Side-chain changes in a nanobody directed at a cyanobacterial TPR protein

The target is a TPR repeat-containing protein from Cyanophyceae, possibly a single domain of it: MAINEYTTAIAINPELAEAYSNRGIIYKAQGKLDLALADYNRALRLNPNYTEGYNNRGFLYGEQGKIDLAEADFNRALELNPNYANAYVGLGLVQMELKNTEAARTHLQKAQELSIAQGNTTLATKVANILQELP

The starting nanobody, numbered sequentially along its chain, is: QVQLVESGGGLVQAGGSLRLSCTASGRTFGIIFYAWFRQAPGKEREFLATVSASSSNTYYMDSVKGRFTISRDKGKNTVYLQMDSLKPEDTAVYYCTAQLSLWAQYDYWGQGTQVTVSS

Here is the predicted structure of the unmutated complex.
Amino acid sequence: MAINEYTTAIAINPELAEAYSNRGIIYKAQGKLDLALADYNRALRLNPNYTEGYNNRGFLYGEQGKIDLAEADFNRALELNPNYANAYVGLGLVQMELKNTEAARTHLQKAQELSIAQGNTTLATKVANILQELP
Amino acid sequence: QVQLVESGGGLVQAGGSLRLSCTASGRTFGIIFYAWFRQAPGKEREFLATVSASSSNTYYMDSVKGRFTISRDKGKNTVYLQMDSLKPEDTAVYYCTAQLSLWAQYDYWGQGTQVTVSS
């Protein structure tokens, strides 16, 4: 349903970066990671200052095990918006993959602080759970 | 795919107790966190409690800490919410959720079960 809606929007206006990014989210949820990546890349080509786009591609790269690429995208999202809590979660996860526990804790604590300040209870809870699992 | 089915809702008097269950089926092996949310009429969805599938560590919102207890039965792929000292303000649809990956940005949701607390 929603994927057809975004595909229609793209057919009408192929320059609509948000439509590609939104379709990419659905493709990722379906496990179609290559299609998701293609859509995220198109969205970022159309809008190189799209904070959410870098964040979303970073999480996709992380799921693919491409940790260096994920880190670059999260850093780019934070360059555009230093208070983007999800990107600090992403950097925390990057450091966990690299087995840098204290660096991971620092990023996750920042994500928690921002999530609480922004009223994002769902994200704050996920971060608290991750922090409790660190050695 | 993961399917979540909540049960155990119903009508209960203020001060009473109720136990909700959530049974997971499908590709459940990879679930890392379970959580309970609720949504009262006209209100936004509210997070309540979460439990780690591996460590069984828990976390509670202050509004329900001490009254609600989340737990799970690893052998049955079932998570529970024990609700004690219920108040009319606890009246809501209660939802179970599951997260399969730390890299995922979405959760699976059940259909919800109604809890009504009367005076």
């Amino acid at each position: 349903m929603a994927i057809n809606e975004y595909t229609t929007a793209i057919a009408i206006n192929p320059e609509l970066a948000e439509a590609y990014s939104n379709r990419g989210i659905i493709y990722k949820a379906q496990g179609k990671l290559d299609l998701a990546l293609a859509d995220y890349n198109r969205a970022l080509r159309l809008n190189p200052n799209y904070t959410e786009g870098y964040n979303n591609r970073g999480f996709l790269y992380g799921e693919q095990g491409k940790i260096d690429l994920a880190e670059a995208d999260f850093n780019r999202a934070l360059e555009l918006n230093p208070n983007y809590a999800n990107a600090y979660v992403g950097l925390g996860l990057v450091q966990m993959e690299l087995k840098n526990t204290e660096a991971a804790r620092t990023h996750l604590q920042k994500a928690q602080e921002l999530s609480i300040a922004q009223g994002n209870t769902t994200l704050a809870t996920k971060v608290a759970n991750i922090l409790q699992e660190l050695p | 795919q993961v399917q979540l089915v909540e049960s155990g809702g119903g009508l209960v008097q203020a001060g009473g107790s109720l136990r909700l269950s959530c049974t997971a089926s499908g590709r459940t092996f990879g679930i890392i966190f379970y959580a309970w949310f609720r949504q009262a009429p006209g209100k936004e969805r509210e997070f309540l409690a979460t439990v780690s599938a591996s460590s069984s560590n828990t976390y509670y919102m202050d509004s329900v800490k001490g009254r609600f207890t989340i737990s799970r039965d690893k052998g049955k792929n079932t998570v529970y919410l024990q609700m004690d000292s219920l108040k009319p303000e606890d009246t809501a649809v209660y939802y179970c959720t599951a997260q399969l990956s730390l890299w995922a940005q979405y959760d699976y949701w059940g259909q919800g079960t109604q809890v009504t607390v009367s005076s």

All structures and binding effects described here come from computational prediction, and none from laboratory measurement.

Following F33E/W103E/Y106F, the predicted complex with the target is far less stable than that of the starting design, which serves as the template. In the template, F33 of CDR1 rests on target N129, and Y106 of CDR3 contacts target A29 and hydrogen bonds to its backbone. W103, also in CDR3, lies against target F59, G62, E63, F74, L93 and V94 while its backbone bonds to target K28. The variant has no reliable pose. Placing a carboxylate among mostly nonpolar residues and near target E63 is plausibly costly, but the three changes cannot be judged separately.

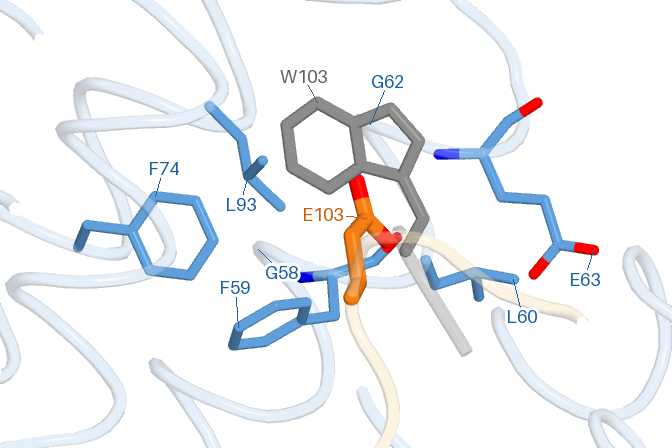
W103E laid onto the template's pose near target F59, E63, F74 and L93, with the old side chain gray, the new one orange and target residues blue. The close-ups each come from a single predicted structure, whose polar contacts are dashed; the text counts only contacts that most of the models share.

Provided T50V/N57P is present, the binder's hold on the target is expected to loosen. Both positions lie in CDR2, where T50 packs against and hydrogen bonds to target N129, and N57 bonds to target E133. Valine keeps the shape of threonine without its hydroxyl, while proline has no hydrogen bond donor and constrains the backbone. Either loss could matter, although the variant's pose is too uncertain to say which does.

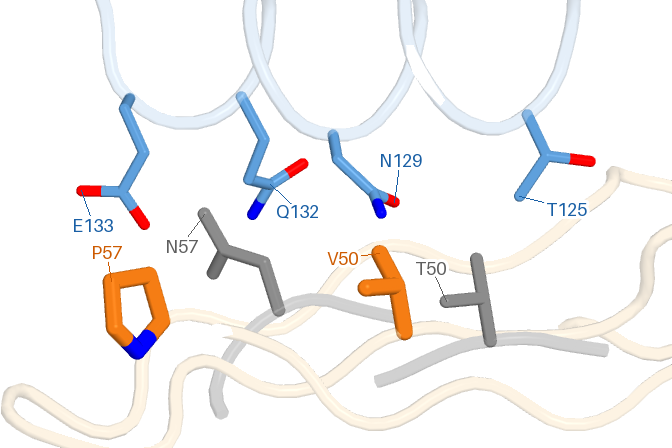
N57P and T50V with target T125, N129, Q132 and E133.

Binding is evaluated for W103Q, which hurts it severely in the prediction. As a lone change, it shows that the template depends on this tryptophan. No dependable pose emerges, but glutamine could in principle keep the backbone bond to target K28. The likelier cause is therefore the loss of the broad indole ring, whose packing against target F59, F74, L93 and V94 a smaller, polar side chain cannot reproduce.

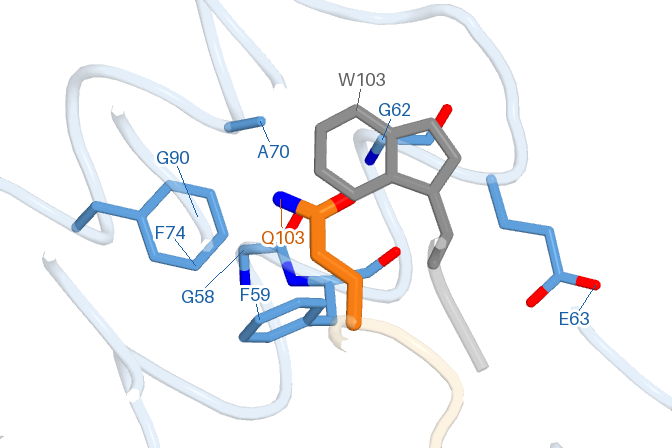
W103Q laid onto the template's pose, with target F59, G62, E63 and F74.

Y59K/W103Y leaves the nanobody a weaker binder by prediction. The binder's Y59, in CDR2, ordinarily covers target A128, and lysine replaces its flat ring with a flexible, charged chain. Tyrosine at 103 remains aromatic but is smaller than tryptophan and ends in a polar hydroxyl, so it may fill the site less well. The model cannot place this variant with confidence, and the loss cannot be assigned to either change.

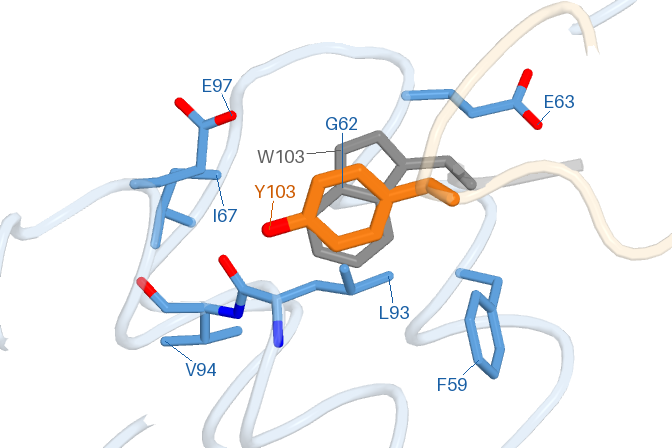
W103Y with target F59, G62, E63, L93 and V94.

In the T50L/W103Y/Q105M variant, the modelled interaction with the target is greatly weakened. Besides exchanging the tryptophan, it removes the polar groups through which T50 bonds to target N129 and Q105 of CDR3 bonds to target N56. Methionine might still lie against target F59, as Q105 does, but no trustworthy pose is available to show it. Added hydrophobicity at 50 and 105 evidently does not rescue a design with tyrosine at 103.

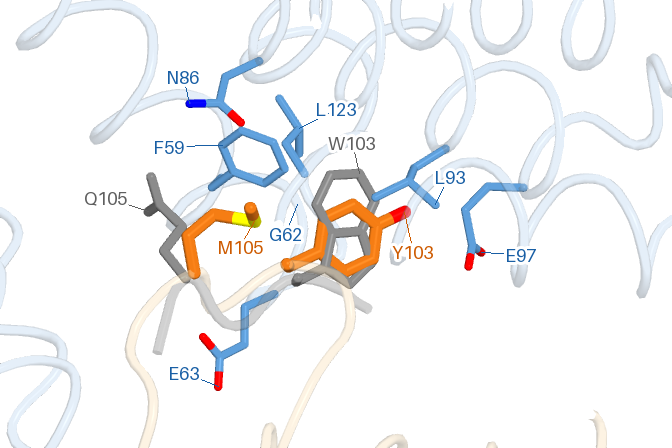
W103Y and Q105M with target F59, G62, E63, L93 and E97.

Following S54N/N57S/Q105H, the computed complex is less stable. S54 of CDR2 only grazes target E133, whereas N57 bonds to that residue and Q105 to target N56. All three replacements are polar, yet a hydrogen bond also requires the right reach and angle, which a shorter serine or a rigid histidine ring may not supply. This remains an inference, since the pose is unresolved. The starting design is still the template.

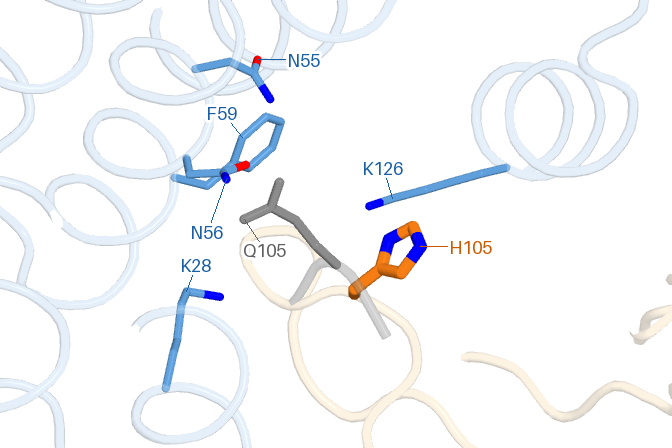
Q105H with target K28, N55, N56 and F59.

Provided Q99W/Q105N is present, the binder's grip is predicted to hold about steady. Q99 of CDR3 has only marginal contact with target K126, and the tryptophan that replaces it settles against target N129. N105 retains both the hydrogen bond to target N56 and the packing on target F59, which suggests that a shorter amide can do the work of glutamine here. The new aromatic contact comes with no net gain, and the pair is not adopted.

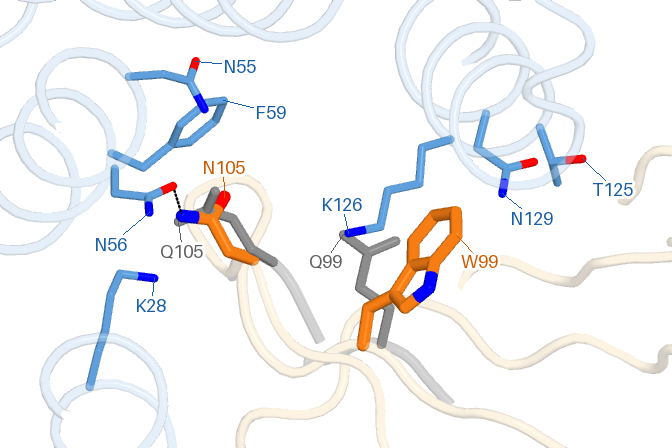
Q105N and Q99W with target N56, F59, K126 and N129.

Binding is evaluated for S52T/Y59W, which neither helps nor hurts it appreciably in the model. In CDR2, S52 scarcely reaches target E133, whereas T52 packs against it and forms a hydrogen bond. The binder's W59 covers target A128 as the tyrosine did, so either ring seems able to serve there. An additional hydrogen bond need not improve binding, perhaps because an exposed glutamate is already well satisfied by water. The template is unchanged.

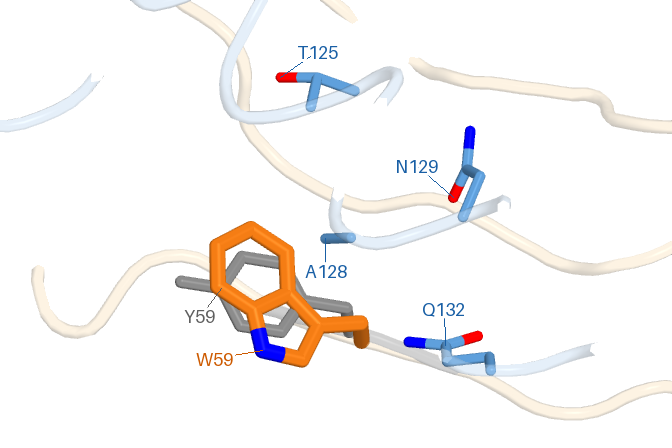
Y59W with target T125, A128, N129 and Q132.

S55K leaves the nanobody a roughly equally good binder in the prediction. S55 of CDR2 hydrogen bonds to target E133, and although lysine could form a salt bridge with that glutamate, it makes only a glancing contact. The serine's bond thus appears dispensable, and a complementary charge nearby does not guarantee an ion pair. This change is also set aside.

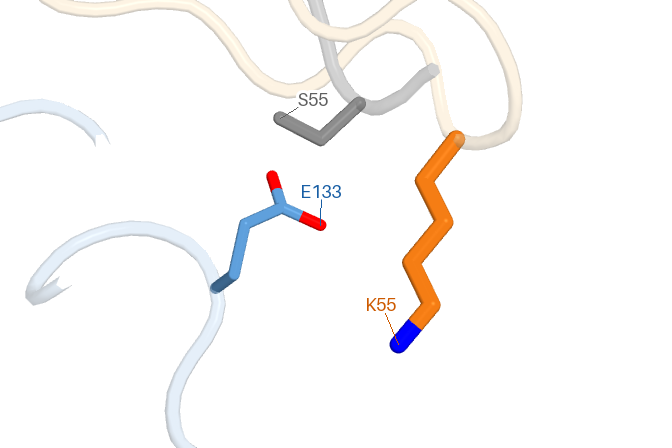
S55K beside target E133.

In the S52H/W103M variant, the predicted interaction is sharply weakened. Histidine adds bulk where serine lies at the edge of target E133, and methionine substitutes a narrow, flexible chain for the indole that spans target F59, F74 and L93. No credible pose is obtained. The earlier result for W103Q casts suspicion on position 103, though this pair does not isolate it.

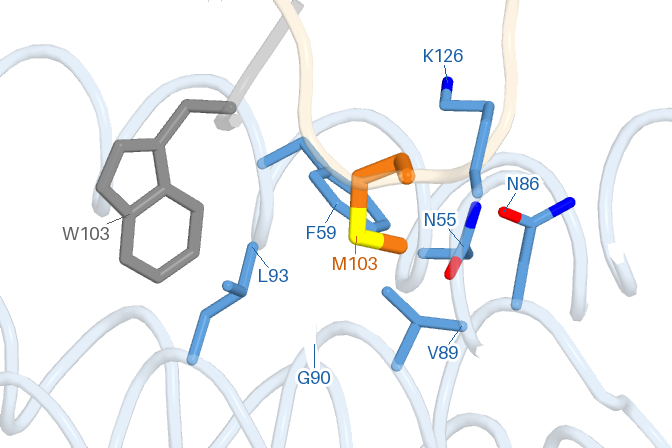
W103M laid onto the template's pose, with target F59, V89, G90 and L93.

Following W103M alone, the modelled complex is likewise far less stable, again without a well-defined pose. Losing the tryptophan is therefore enough to account for the preceding result, and the effect of H52 remains unknown. Because nonpolar methionine fares poorly just as polar glutamine does, the site seems to require the size and flat shape of the indole in addition to its hydrophobicity.

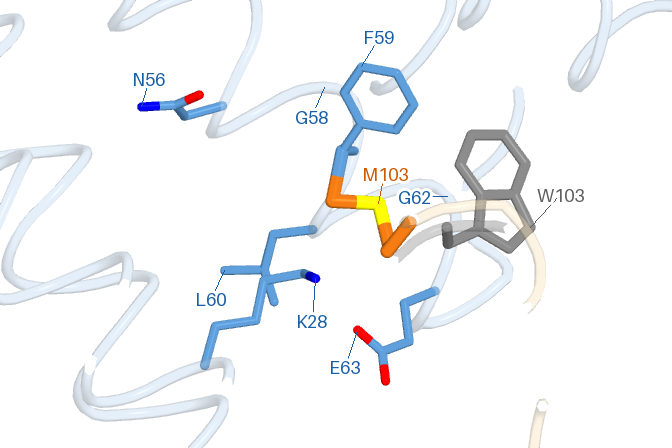
W103M with target K28, F59, G62 and E63.

Provided I32A/S52A is present, the binder's hold is expected to tighten. Residue 32 of CDR1 makes no persistent contact with the target before or after the change, and A52 brushes target E133 as lightly as the serine did. The contacts do not explain the gain. Smaller side chains may let the loops settle more favorably, but neither change can be credited individually. This variant becomes the template.

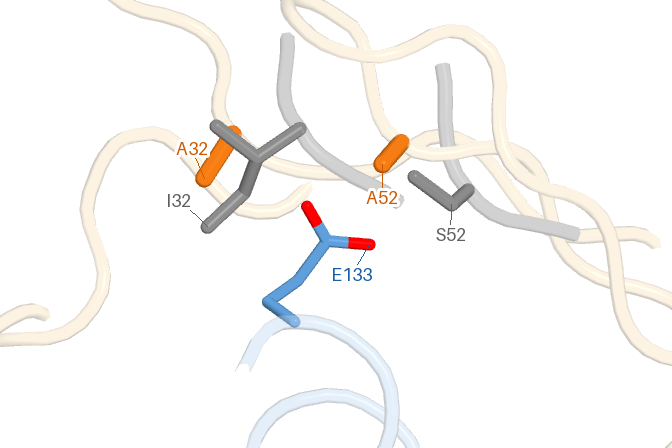
S52A and I32A, with target E133.

Binding is evaluated for Y106I, which greatly helps it in the prediction. In the current template, Y106 packs against target A29 without the hydrogen bond seen at the start. Isoleucine keeps that contact and also reaches target I25, suggesting that a branched aliphatic side chain fits this small nonpolar patch better than a phenol ring. Elsewhere, the binder's F33 gains packing on target I130, S101 bonds to target E63, and D107 forms a salt bridge with target K126. Part of the benefit may thus come from better seating of the loops as a whole. The change is carried into the template.

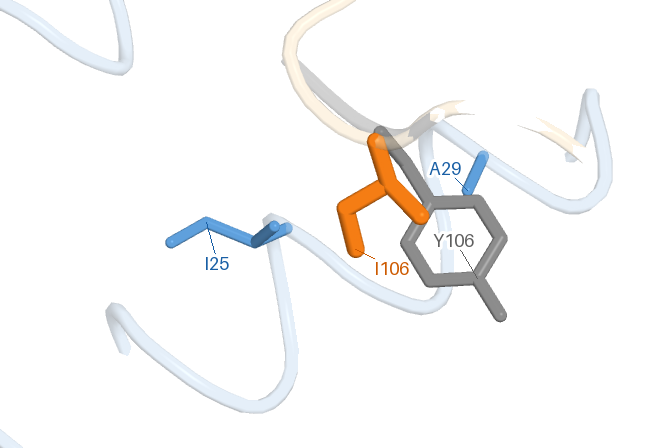
Y106I with target I25 and A29.

F29S/A32V/L102Y leaves the nanobody a stronger binder by prediction. The CDR1 residues 29 and 32 have no lasting target contact in either form. In CDR3, L102 touches target L93, while the larger Y102 extends across target L93, M96 and I130, and the binder's Y59 regains its contact with target A128. Fuller coverage of this hydrophobic surface is the most visible explanation, although indirect effects from CDR1 cannot be excluded. All three changes enter the template.

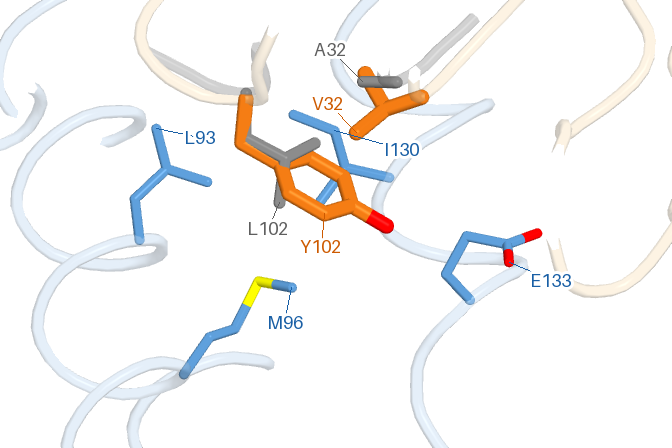
L102Y and A32V, with target L93, M96, I130 and E133.

In the F33L variant, the computed interaction is weakened. F33 by now lies across target N129, I130 and E133, whereas leucine retains only the contact with N129. The binder's Y108 also loses its hydrogen bond to the backbone of target A29, and new packing between framework M61 and target T121 does not compensate. The breadth of the phenyl ring appears necessary to span this stretch of helix, and the template keeps F33.

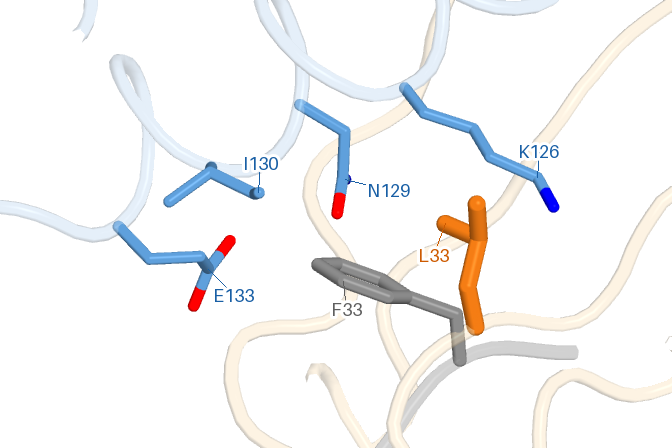
F33L with target K126, N129, I130 and E133.

The best design overall carries F29S/I32V/S52A/L102Y/Y106I relative to the start. It has a confidently modelled interface and is predicted to bind far better than the starting nanobody.

Its sequence is: QVQLVESGGGLVQAGGSLRLSCTASGRTSGIVFYAWFRQAPGKEREFLATVAASSSNTYYMDSVKGRFTISRDKGKNTVYLQMDSLKPEDTAVYYCTAQLSYWAQIDYWGQGTQVTVSS

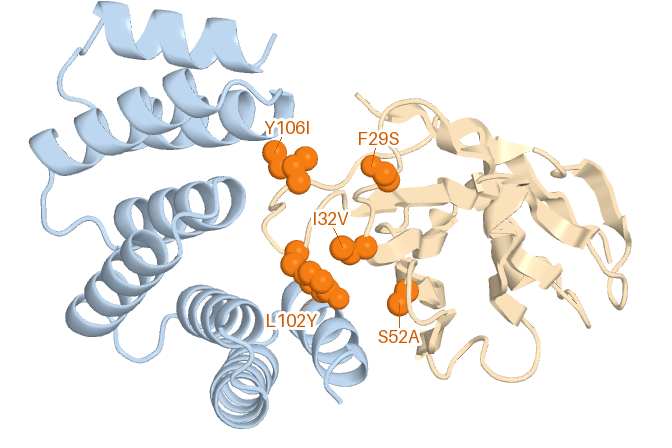
The final complex, with the target pale blue, the binder pale orange and side chains that differ from the start shown as orange spheres.

The predictions favor a binder that covers this target's nonpolar helical surfaces with closely fitted side chains. Foremost is tryptophan at 103, against target F59, F74, L93 and V94. Around it they favor isoleucine at 106 for target I25 and A29, phenylalanine at 33 for target N129, I130 and E133, and, with less direct evidence, tyrosine at 102 for target L93, M96 and I130. An aromatic ring at 59 suits target A128, while framework F47 rests on target T125.

Polar partners complete the modelled interface: an amide at 105 for target N56, T50 for target N129, N57 for target Q132 and E133, and S101 for target E63. Variants that disturb T50 or N57 are predicted to bind less well, though neither is changed alone. Alanine suffices at 52, and neither the extra hydrogen bond from T52 nor the positive charge of K55 comes with a predicted gain. What the predictions most clearly disfavor is replacing W103 with a smaller side chain, whether polar or nonpolar, followed by reducing F33 to leucine.